# Mutating an antibody Fv against a Hoeflea Hpt domain-containing protein

Target, an Hpt domain-containing protein from Hoeflea (possibly one domain of it): MANQMMNASKLEELPAEARERIETLRLLFIERSRGHLEQIQELLALRKLPGERGAADADLMTLAHSLVGTAGIFGFQALGEAAFRFENTVREEGYSEAEFASAMADLLDQIKAME

Starting Fv, with heavy chain (HC) and light chain (LC) each numbered sequentially: VH: QVQLQESGPGLVKPSETLSLTCTVSGGSITSSDDSWGWIRQPPGKGLEWIGSIDSSGTTNYNPSLKSRVTISVDTSKNQFSLKMNSMTAADTAVYYCARIVEVEIVGRRPRRTSIFVYWGQGTLVTVSS VL: QSALTQPPSVSGAPGQRVAISCTGSSANLGAGNSVHWYQQLPRTAPKLLIYGSKTRLSGVPDRFSGSQSGTSASLVITGLQPEDEADYFCQSYDNSINGGVFGTGTKVTVL

Modelled complex:
């Protein structure tokens, strides 16, 4: 189960209006990240199509990058770390399919855990 | 590049069994979670999915044909096959084999998709006495 | 429902726009299952053109575009060219049969 905000006691120090805004943004992040799961699944299919692997993996890297900087703010540190590892894997020249599969499985597990 | 080639008889007598084989080259039939399928097209008409088999050996068949269709895989020959019993003139068609990319999409709106990515060139099967 | 419904034919002059509709049911397009489009040139096998409702395969001209909403989908060809004359089929996953369902097919004629 994904954690709440990284610092619950710091959140309690904020005015009620600020806490509500942060929770609203957190719920929007969860919704957007679950939408990324759908996009990722489609891109994984695309990479199986002839000549499409490079473009698919570039788009997957872009999706992972969008998660790296913000997941930790909303208490999803492991998601941000999995996204960072995946991004770095695909960025290196000559990554193997085994390296891709391992990093992608970790990323997908973290997205699914956001329930 | 993955290529598929159908082989089998072009003429089948009524009531007999059609047997077709699809040979896969440029890739392994067992190397992914892909599915492998058969589609037919009567002359001048549309496409009809016959059935498919996935990497686990699970088959799915078009309900209209299910009682007389069997799809199987021979991994040692990198082939999959179609058997269709009790052929009639209505079964005259071009038969295609295909590689199918299957995706289960989980999330807000769970859904499934099947994409027929690679097709064989097709083989005409005529049912005539 | 054994097939997705398409018009039997559409036609247009070179440079014009044609649209091909594809209508399904609650078991396929209505369940949110994506539509894919195939082009079949005379005496050849179908080949994948658009997948995931709107995504063109590499090498497919950008005059081809797809969309999907509800139980319906559409393939639009703008700037129609003579080489676009072919049969076009939509296809989706059907939850009731656990497999693919194809459209009835549309012949595009370039006048």
């Amino acid at each position: 189960m994904a954690n709440q905000m990284m610092n619950a006691s710091k959140l309690e120090e904020l005015p009620a209006e600020a806490r509500e805004r942060i929770e609203t943004l957190r719920l929007l992040f969860i919704e957007r990240s679950r939408g990324h799961l759908e996009q990722i699944q489609e891109l994984l299919a695309l990479r199986k199509l002839p000549g499409e692997r490079g473009a698919a993996d570039a788009d997957l890297m872009t999706l992972a990058h969008s998660l790296v900087g913000t997941a930790g703010i909303f208490g999803f540190q492991a998601l941000g770390e999995a996204a960072f590892r995946f991004e770095n894997t695909v960025r290196e020249e000559g990554y193997s399919e085994a390296e891709f599969a391992s990093a992608m499985a970790d990323l997908l597990d973290q997205i699914k855990a956001m329930e | 590049q993955v290529q598929l080639q159908e082989s089998g008889p072009g003429l089948v007598k009524p009531s007999e069994t059609l047997s077709l084989t699809c040979t896969v080259s440029g890739g392994s039939i067992t190397s992914s979670d892909d599915s492998w399928g058969w589609i037919r097209q009567p002359p001048g008409k549309g496409l009809e999915w016959i059935g498919s088999i996935d990497s686990s050996g699970t088959t799915n068949y078009n309900p209209s044909l299910k009682s007389r269709v069997t799809i199987s895989v021979d991994t040692s020959k990198n082939q999959f096959s179609l058997k269709m019993n009790s052929m009639t003139a209505a079964d005259t068609a071009v038969y295609y084999c295909a590689r199918i990319v299957e995706v289960e999409i989980v999330g807000r709106r769970p859904r499934r998709t099947s994409i027929f990515v690679y097709w064989g060139q097709g083989t005409l099967v005529t049912v005539s006495s | 429902q054994s097939a997705l419904t398409q018009p039997p034919s559409v036609s247009g002059a070179p440079g014009q726009r044609v649209a091909i509709s594809c209508t399904g049911s609650s078991a396929n397009l209505g369940a949110g299952n994506s539509v894919h489009w195939y082009q079949q040139l005379p005496r050849t096998a179908p080949k994948l053109l658009i997948y995931g409702s709107k995504t063109r395969l590499s090498g497919v001209p950008d005059r081809f575009s797809g969309s999907q909403s509800g139980t319906s989908a559409s393939l639009v060809i703008t700037g129609l060219q003579p080489e676009d004359e072919a049969d076009y089929f939509c296809q989706s996953y059907d939850n009731s049969i656990n497999g693919g369902v194809f459209g009835t097919g549309t012949k595009v004629t370039v006048l």

All structures and binding effects described here were predicted by computation, and none was measured.

## Step 1: HC V106A

With HC V106A, predicted affinity fell below that of the starting design, which remained the reference, the best design so far. The mutation trimmed a branched side chain in CDR-H3 to a methyl group. Neither sequence could be placed reliably on the target, so no contact explained the decline.

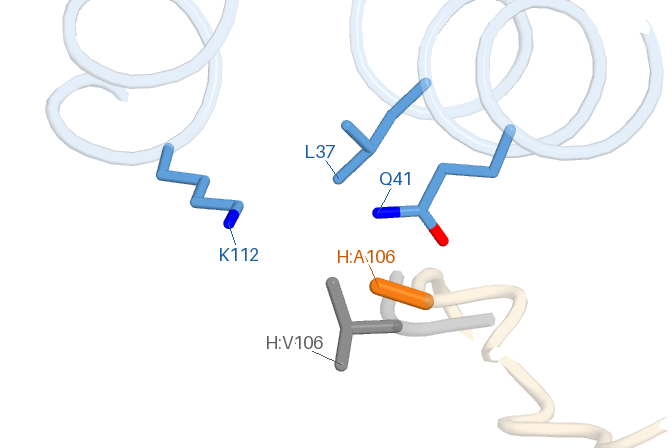
HC V106A near target L37, Q41 and K112, with the old side chain in gray, the new one in orange and target residues in blue. Each close-up shows one of several predicted models, with close polar atoms joined by dashes; the discussion ignores those that don't recur across predictions.

## Step 2: HC D33E/R111F/I115Y and LC L57G

Combining HC D33E/R111F/I115Y with LC L57G reduced predicted binding, and the set was dropped. It lengthened an acid in CDR-H1, put aromatic rings in place of a charged and an aliphatic residue in CDR-H3, and removed a side chain from CDR-L2. The binding position stayed uncertain, and the effects of the four mutations could not be separated.

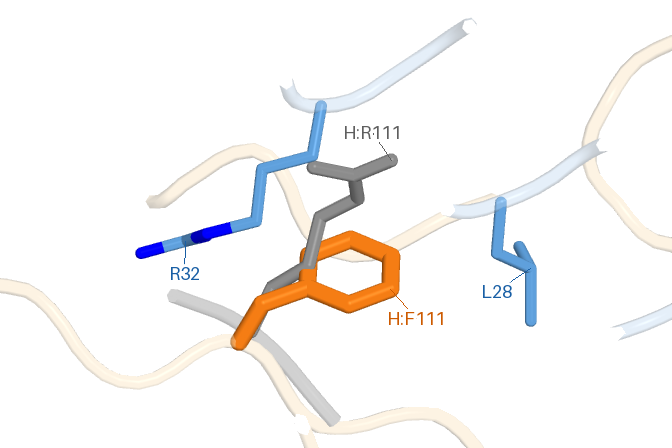
HC R111F with target L28 and R32, the old binder laid onto the new pose.

## Step 3: HC R99N/E104T/R111Y/Y118F

By the model, HC R99N/E104T/R111Y/Y118F was less likely to bind than the starting design. These CDR-H3 mutations removed two positive charges, a negative charge and a tyrosine hydroxyl. As in step 2, HC R111 became aromatic, but without a dependable pose or a single mutant, that was only a weak hint that the arginine mattered.

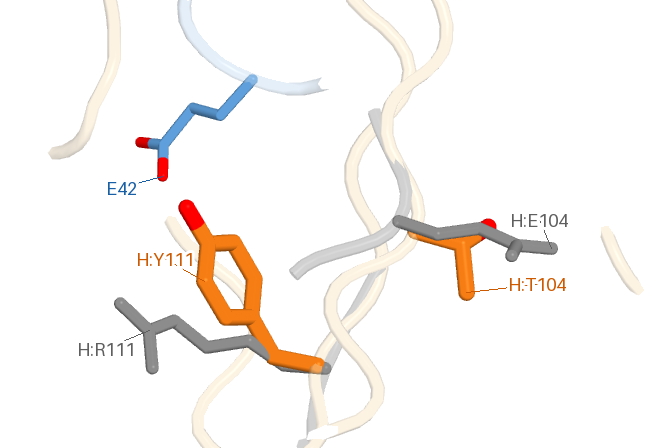
HC R111Y and E104T with target E42, the old binder laid onto the new pose.

## Step 4: LC L57P

Predicted affinity fell with LC L57P, leaving the starting design as the reference. Proline restricts the backbone and lacks leucine's projecting hydrophobic side chain, and either difference could have mattered in CDR-L2. The modelled complex was too uncertain to say.

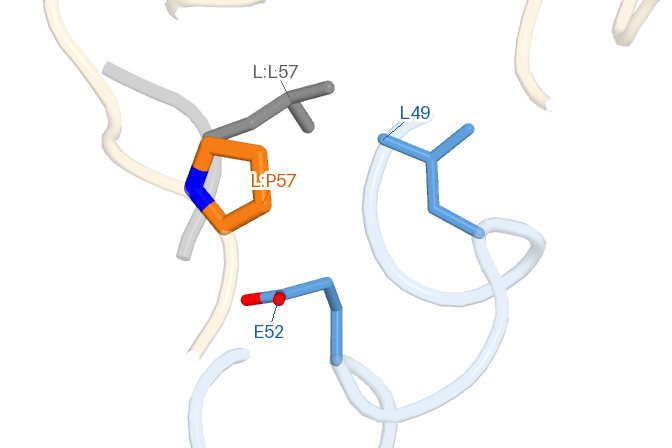
LC L57P with target L49 and E52.

## Step 5: HC I115V

HC I115V improved predicted binding and became the new reference. For the first time the antibody took up a credible position on the target, with the CDR-H3 valine just grazing L49 in a target loop.

So light a contact did not account for the gain. Valine keeps isoleucine's branching but is one carbon smaller, and this may have let CDR-H3 settle more comfortably against the target.

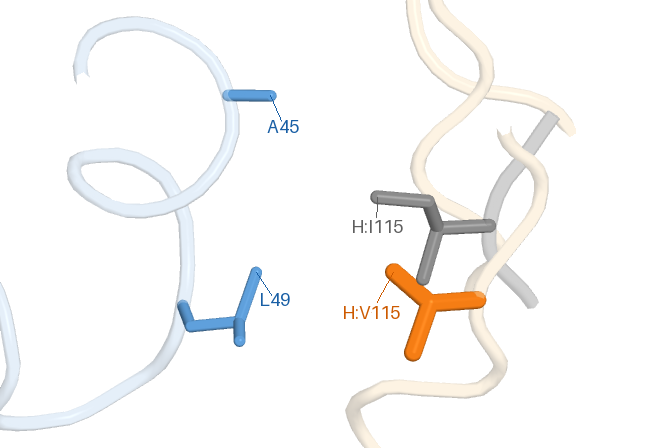
HC I115V with target A45 and L49.

## Step 6: HC G107E

Predicted affinity fell sharply with HC G107E, which was discarded. In the reference, this CDR-H3 glycine lay at the edge of contact with E38 on a target helix, whereas the mutant had no reliable pose.

Glycine takes up little room and allows backbone angles that other residues resist, so adding a side chain may have crowded or distorted the loop. Bringing a negative charge close to target E38 probably added to the cost.

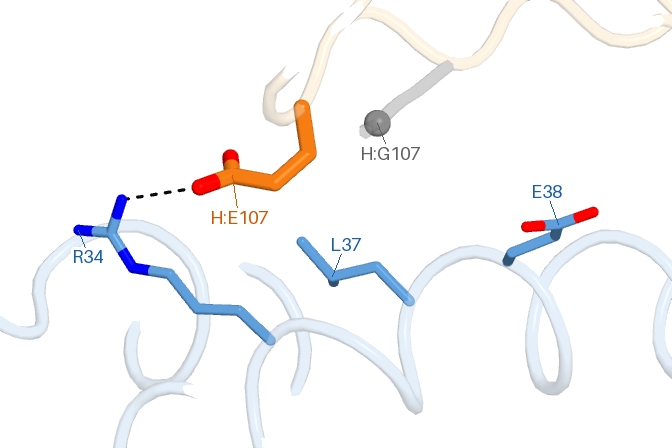
HC G107E with target R34, L37 and E38.

## Step 7: HC V106Y

HC V106Y left predicted binding essentially unchanged and was not adopted at this step. Both valine and tyrosine hydrogen-bonded to target Q41 through their backbone. Such a bond does not require a particular side chain, which may be why the large ring made little difference. The decline with alanine in step 1, on an earlier sequence, cautioned against assuming that any residue would do.

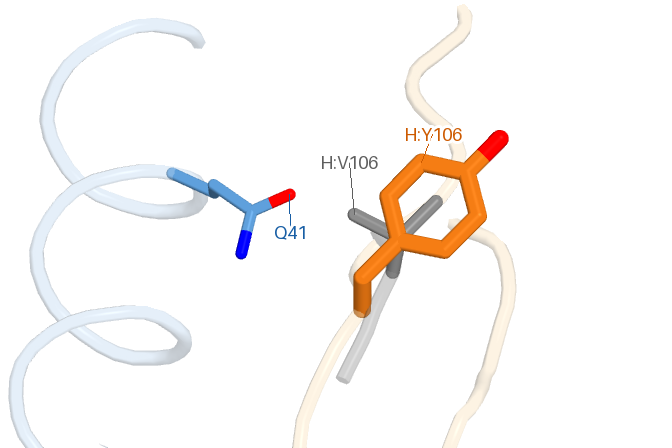
HC V106Y with target Q41.

## Step 8: HC G107S

The model rated HC G107S less likely to bind, so the glycine stayed. Serine did make new contacts, resting against target E38 and hydrogen-bonding to it, while HC V101 gained contact with target L49. However, HC R108 and R109 lost their backbone hydrogen bonds to target E38, and HC D33 lost its salt bridge to target K48.

The local gain apparently came at the expense of the surrounding network. Since even a small, neutral side chain was unfavorable, charge was unlikely to be the whole explanation in step 6. Both results suggested that the loop needed glycine's small size or backbone freedom.

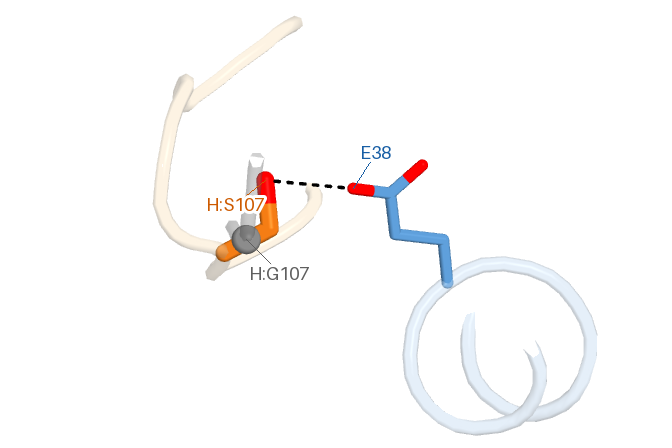
HC G107S with target E38.

## Step 9: HC S32D

Predicted affinity held about level with HC S32D, and the reference was retained. Neither serine nor aspartate at this CDR-H1 position kept up a contact with the target, so the added charge seemed to have no partner to attract or repel.

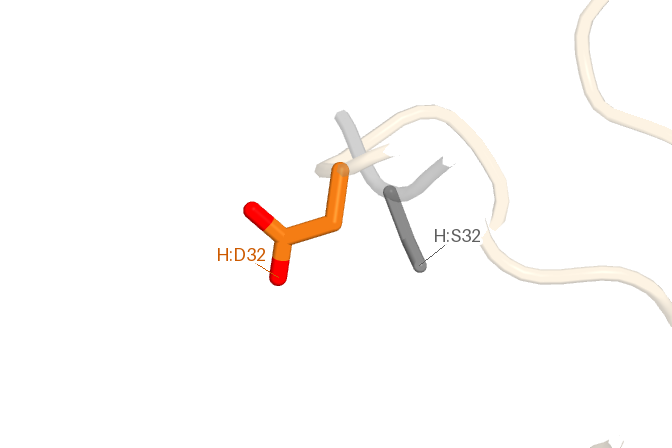
HC S32D, with no target residue close enough to be drawn.

## Step 10: HC T113I

Predicted affinity rose with HC T113I, and it joined HC I115V in the reference. The CDR-H3 threonine had made no lasting contact with the target, but isoleucine lay against target E42. Framework residue LC Y51 also gained contact with target A45, about one helical turn further along.

Although glutamate ends in a charge, its methylene groups offer a nonpolar surface. The larger, hydrophobic isoleucine plausibly covered that surface and helped both chains sit closer to the helix.

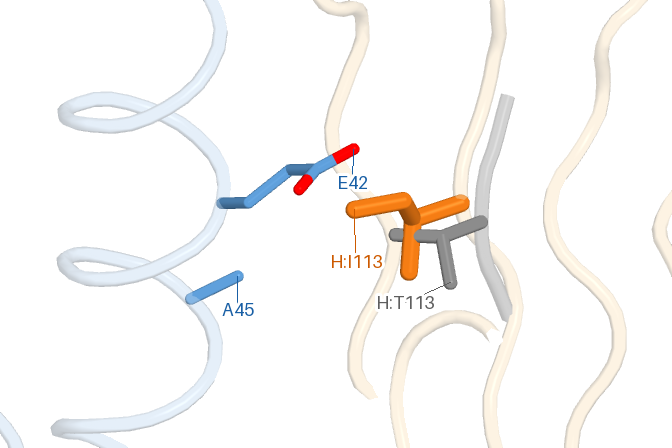
HC T113I with target E42 and A45.

## Step 11: LC L57W

LC L57W greatly reduced predicted binding and was rejected. The leucine had nestled against target L49 and E52, and with tryptophan the complex could no longer be modelled with confidence. A broad, rigid indole may have been too bulky for that space. Together with the proline result, this suggested that the position called for leucine's particular size and shape.

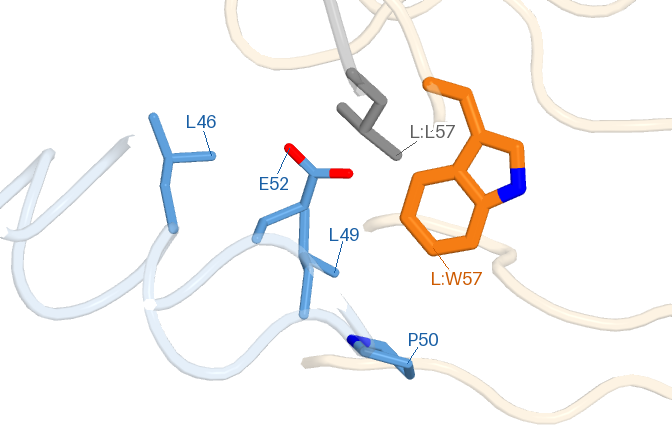
LC L57W with target L46, L49, P50 and E52.

## Step 12: HC R108H/R109V/Y118I and LC L57F

The variant carrying HC R108H/R109V/Y118I and LC L57F was far less likely to bind, by the model, and was set aside. In the reference, HC R108 formed a salt bridge with target E31, and the backbones of HC R108 and R109 hydrogen-bonded to target E38. At the other end of the site, HC Y118 lay against target P50, and LC L57 against target L49 and E52.

The variant had no trustworthy pose. Histidine is shorter than arginine and mostly uncharged, isoleucine lacks the flat ring that suits proline, and phenylalanine again put a ring at LC 57. Any of these could have contributed.

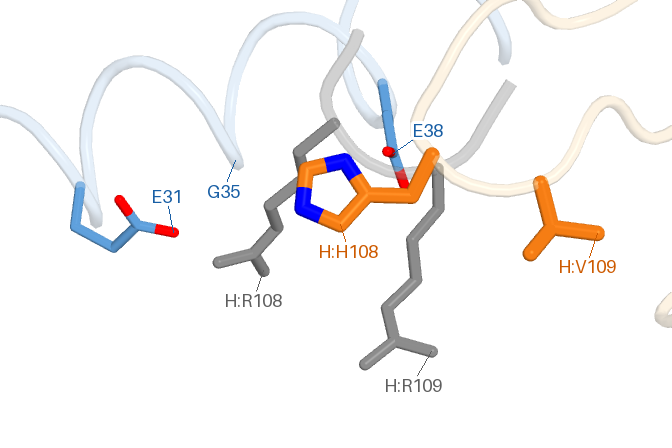
HC R108H and R109V with target E31, G35 and E38.

## Step 13: HC E104V

With HC E104V, predicted binding was about the same, and the reference stood. Glutamate and valine each only brushed target Q41. Removing an acid might have been expected to help near this glutamate-rich helix, but the side chain seemed too peripheral for its charge to matter.

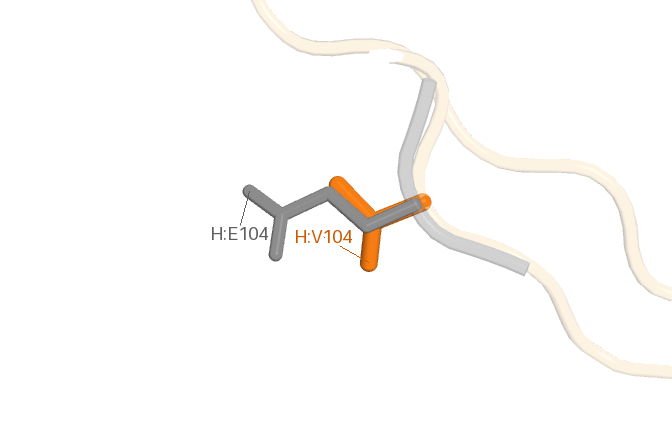
HC E104V, with no target residue near enough to appear.

## Step 14: HC I105R/V106Y/R109G/P110R

HC I105R/V106Y/R109G/P110R caused a large fall in predicted affinity and was not kept. HC I105 had fitted against target E38, Q41 and E42, while HC V106 and R109 made backbone hydrogen bonds to target Q41 and E38, respectively. HC P110 had no persistent target contact.

After mutation, the antibody's placement became unreliable. Arginine at HC 105 might have complemented the glutamates, but it gave up a compact hydrophobic shape. Adding glycine and removing proline could also have loosened the loop. HC V106Y had been neutral alone, so suspicion fell on the other three without singling one out.

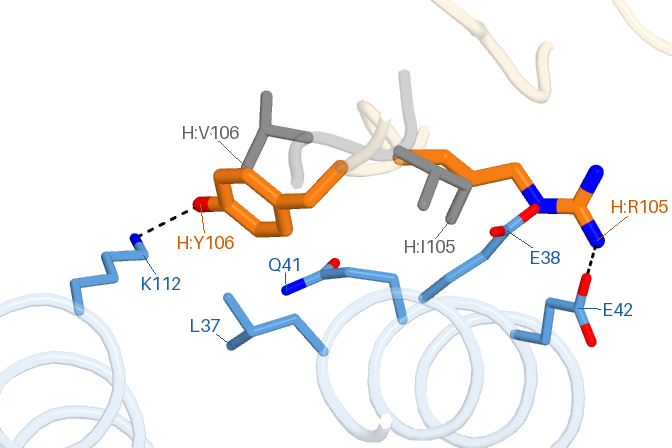
HC I105R and V106Y with target L37, E38, Q41, E42 and K112.

## Step 15: HC I105T/R108I and LC L57Y/S58P

Predicted binding was severely reduced by HC I105T/R108I with LC L57Y/S58P, and the reference again stayed in place. No convincing pose remained. Threonine offered less nonpolar surface than HC I105 had presented to target E38, Q41 and E42, and isoleucine could not replace the salt bridge from HC R108 to target E31.

In CDR-L2, tyrosine displaced the leucine beside target L49 and E52. LC S58 had hydrogen-bonded to target E52 through both backbone and side chain, whereas proline has neither an amide hydrogen nor a hydroxyl. Each change was a plausible liability, though their shares were unknown.

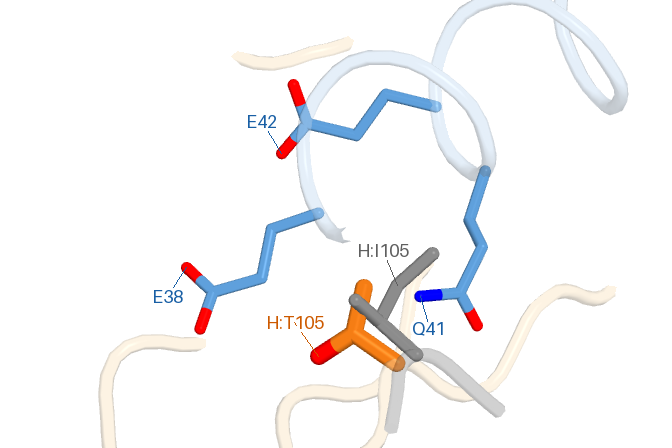
HC I105T with target E38, Q41 and E42, the variant laid onto the earlier design's pose.

## Step 16: HC V103T/E104V/V106Y/V117D

Predicted affinity rose with HC V103T/E104V/V106Y/V117D, and all four CDR-H3 mutations entered the reference. HC T103 touched target A45 more lightly than valine had. HC 104 still only skimmed target Q41, HC 106 kept its backbone bond to that residue, and HC D117 lay against target L49 and P50 as valine had.

Elsewhere, HC R99 gained a hydrogen bond to the backbone of target K48. HC D34 lost its salt bridge to that lysine, and LC L48 and L57 lost contact with target L49.

HC E104V and V106Y had each been neutral alone, which pointed toward HC V103T, V117D or a joint effect. The new aspartate may have helped orient HC R99, but no variant isolated it, and the mixed contact changes did not clearly explain the gain.

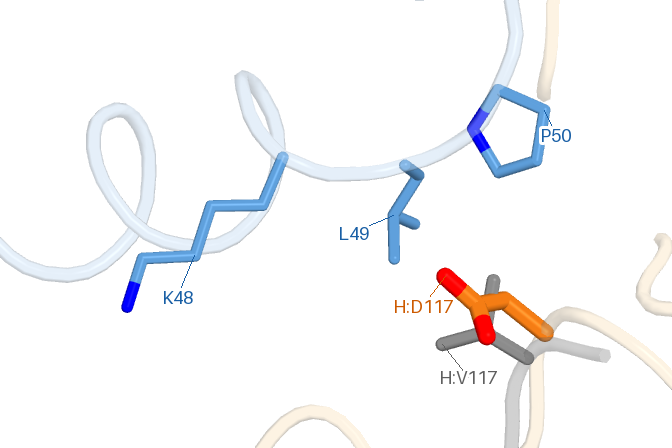
HC V117D with target K48, L49 and P50.

## The final design

The best design overall came from step 16: VH: QVQLQESGPGLVKPSETLSLTCTVSGGSITSSDDSWGWIRQPPGKGLEWIGSIDSSGTTNYNPSLKSRVTISVDTSKNQFSLKMNSMTAADTAVYYCARIVETVIYGRRPRRISVFDYWGQGTLVTVSS VL: QSALTQPPSVSGAPGQRVAISCTGSSANLGAGNSVHWYQQLPRTAPKLLIYGSKTRLSGVPDRFSGSQSGTSASLVITGLQPEDEADYFCQSYDNSINGGVFGTGTKVTVL

It carried HC V103T/E104V/V106Y/T113I/I115V/V117D, all in CDR-H3, with the LC unchanged. Its predicted binding was far better than that of the starting design, although the modelled interface was only moderately confident.

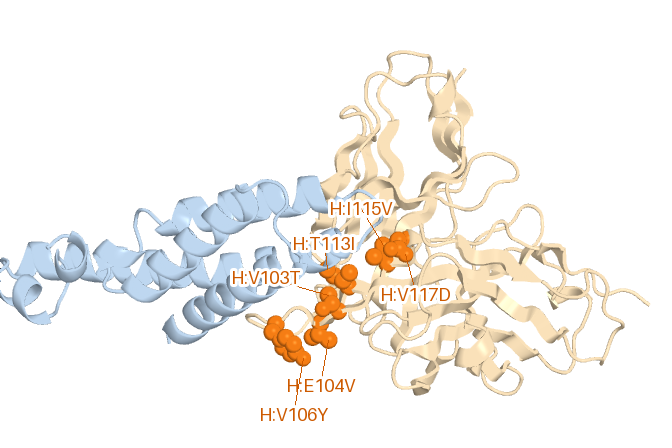
The whole final complex, with the target in pale blue, the binder in pale orange and side chains that differ from the start as orange spheres.

## What this target wants from a binder

Along the target's acidic helix, the predictions favored positive charges combined with compact hydrophobic side chains. HC R108 paired with target E31, and HC R111 with target E38 and E42. HC I105 covered target E38, Q41 and E42, with HC I113 also against E42. The backbones of HC Y106 and R108 bonded to target Q41 and E38, and glycine was preferred between them at HC 107.

Around target K48, L49 and P50, the models favored an acid at HC 33 for the lysine's charge and a donor, HC R99, for its backbone. HC V101, D117 and Y118 supplied close contact, and valine was preferred over isoleucine at HC 115. LC Y51 spanned target E42, A45, L46 and L49 and bonded to the backbone of E42, while LC L57 and the hydrogen-bonding LC S58 engaged target E52. Several of these roles rested on modelled contacts without a single mutant to test them.

The predictions argued against adding a side chain at HC 107, placing proline or a bulky ring at LC 57 and, less certainly, replacing HC I105, R108 or R111. The substitutions tried at HC 32 and 104 made little difference. Overall, the predictions favored added nonpolar contact with the helix, provided that the backbone hydrogen bonds of CDR-H3 were preserved.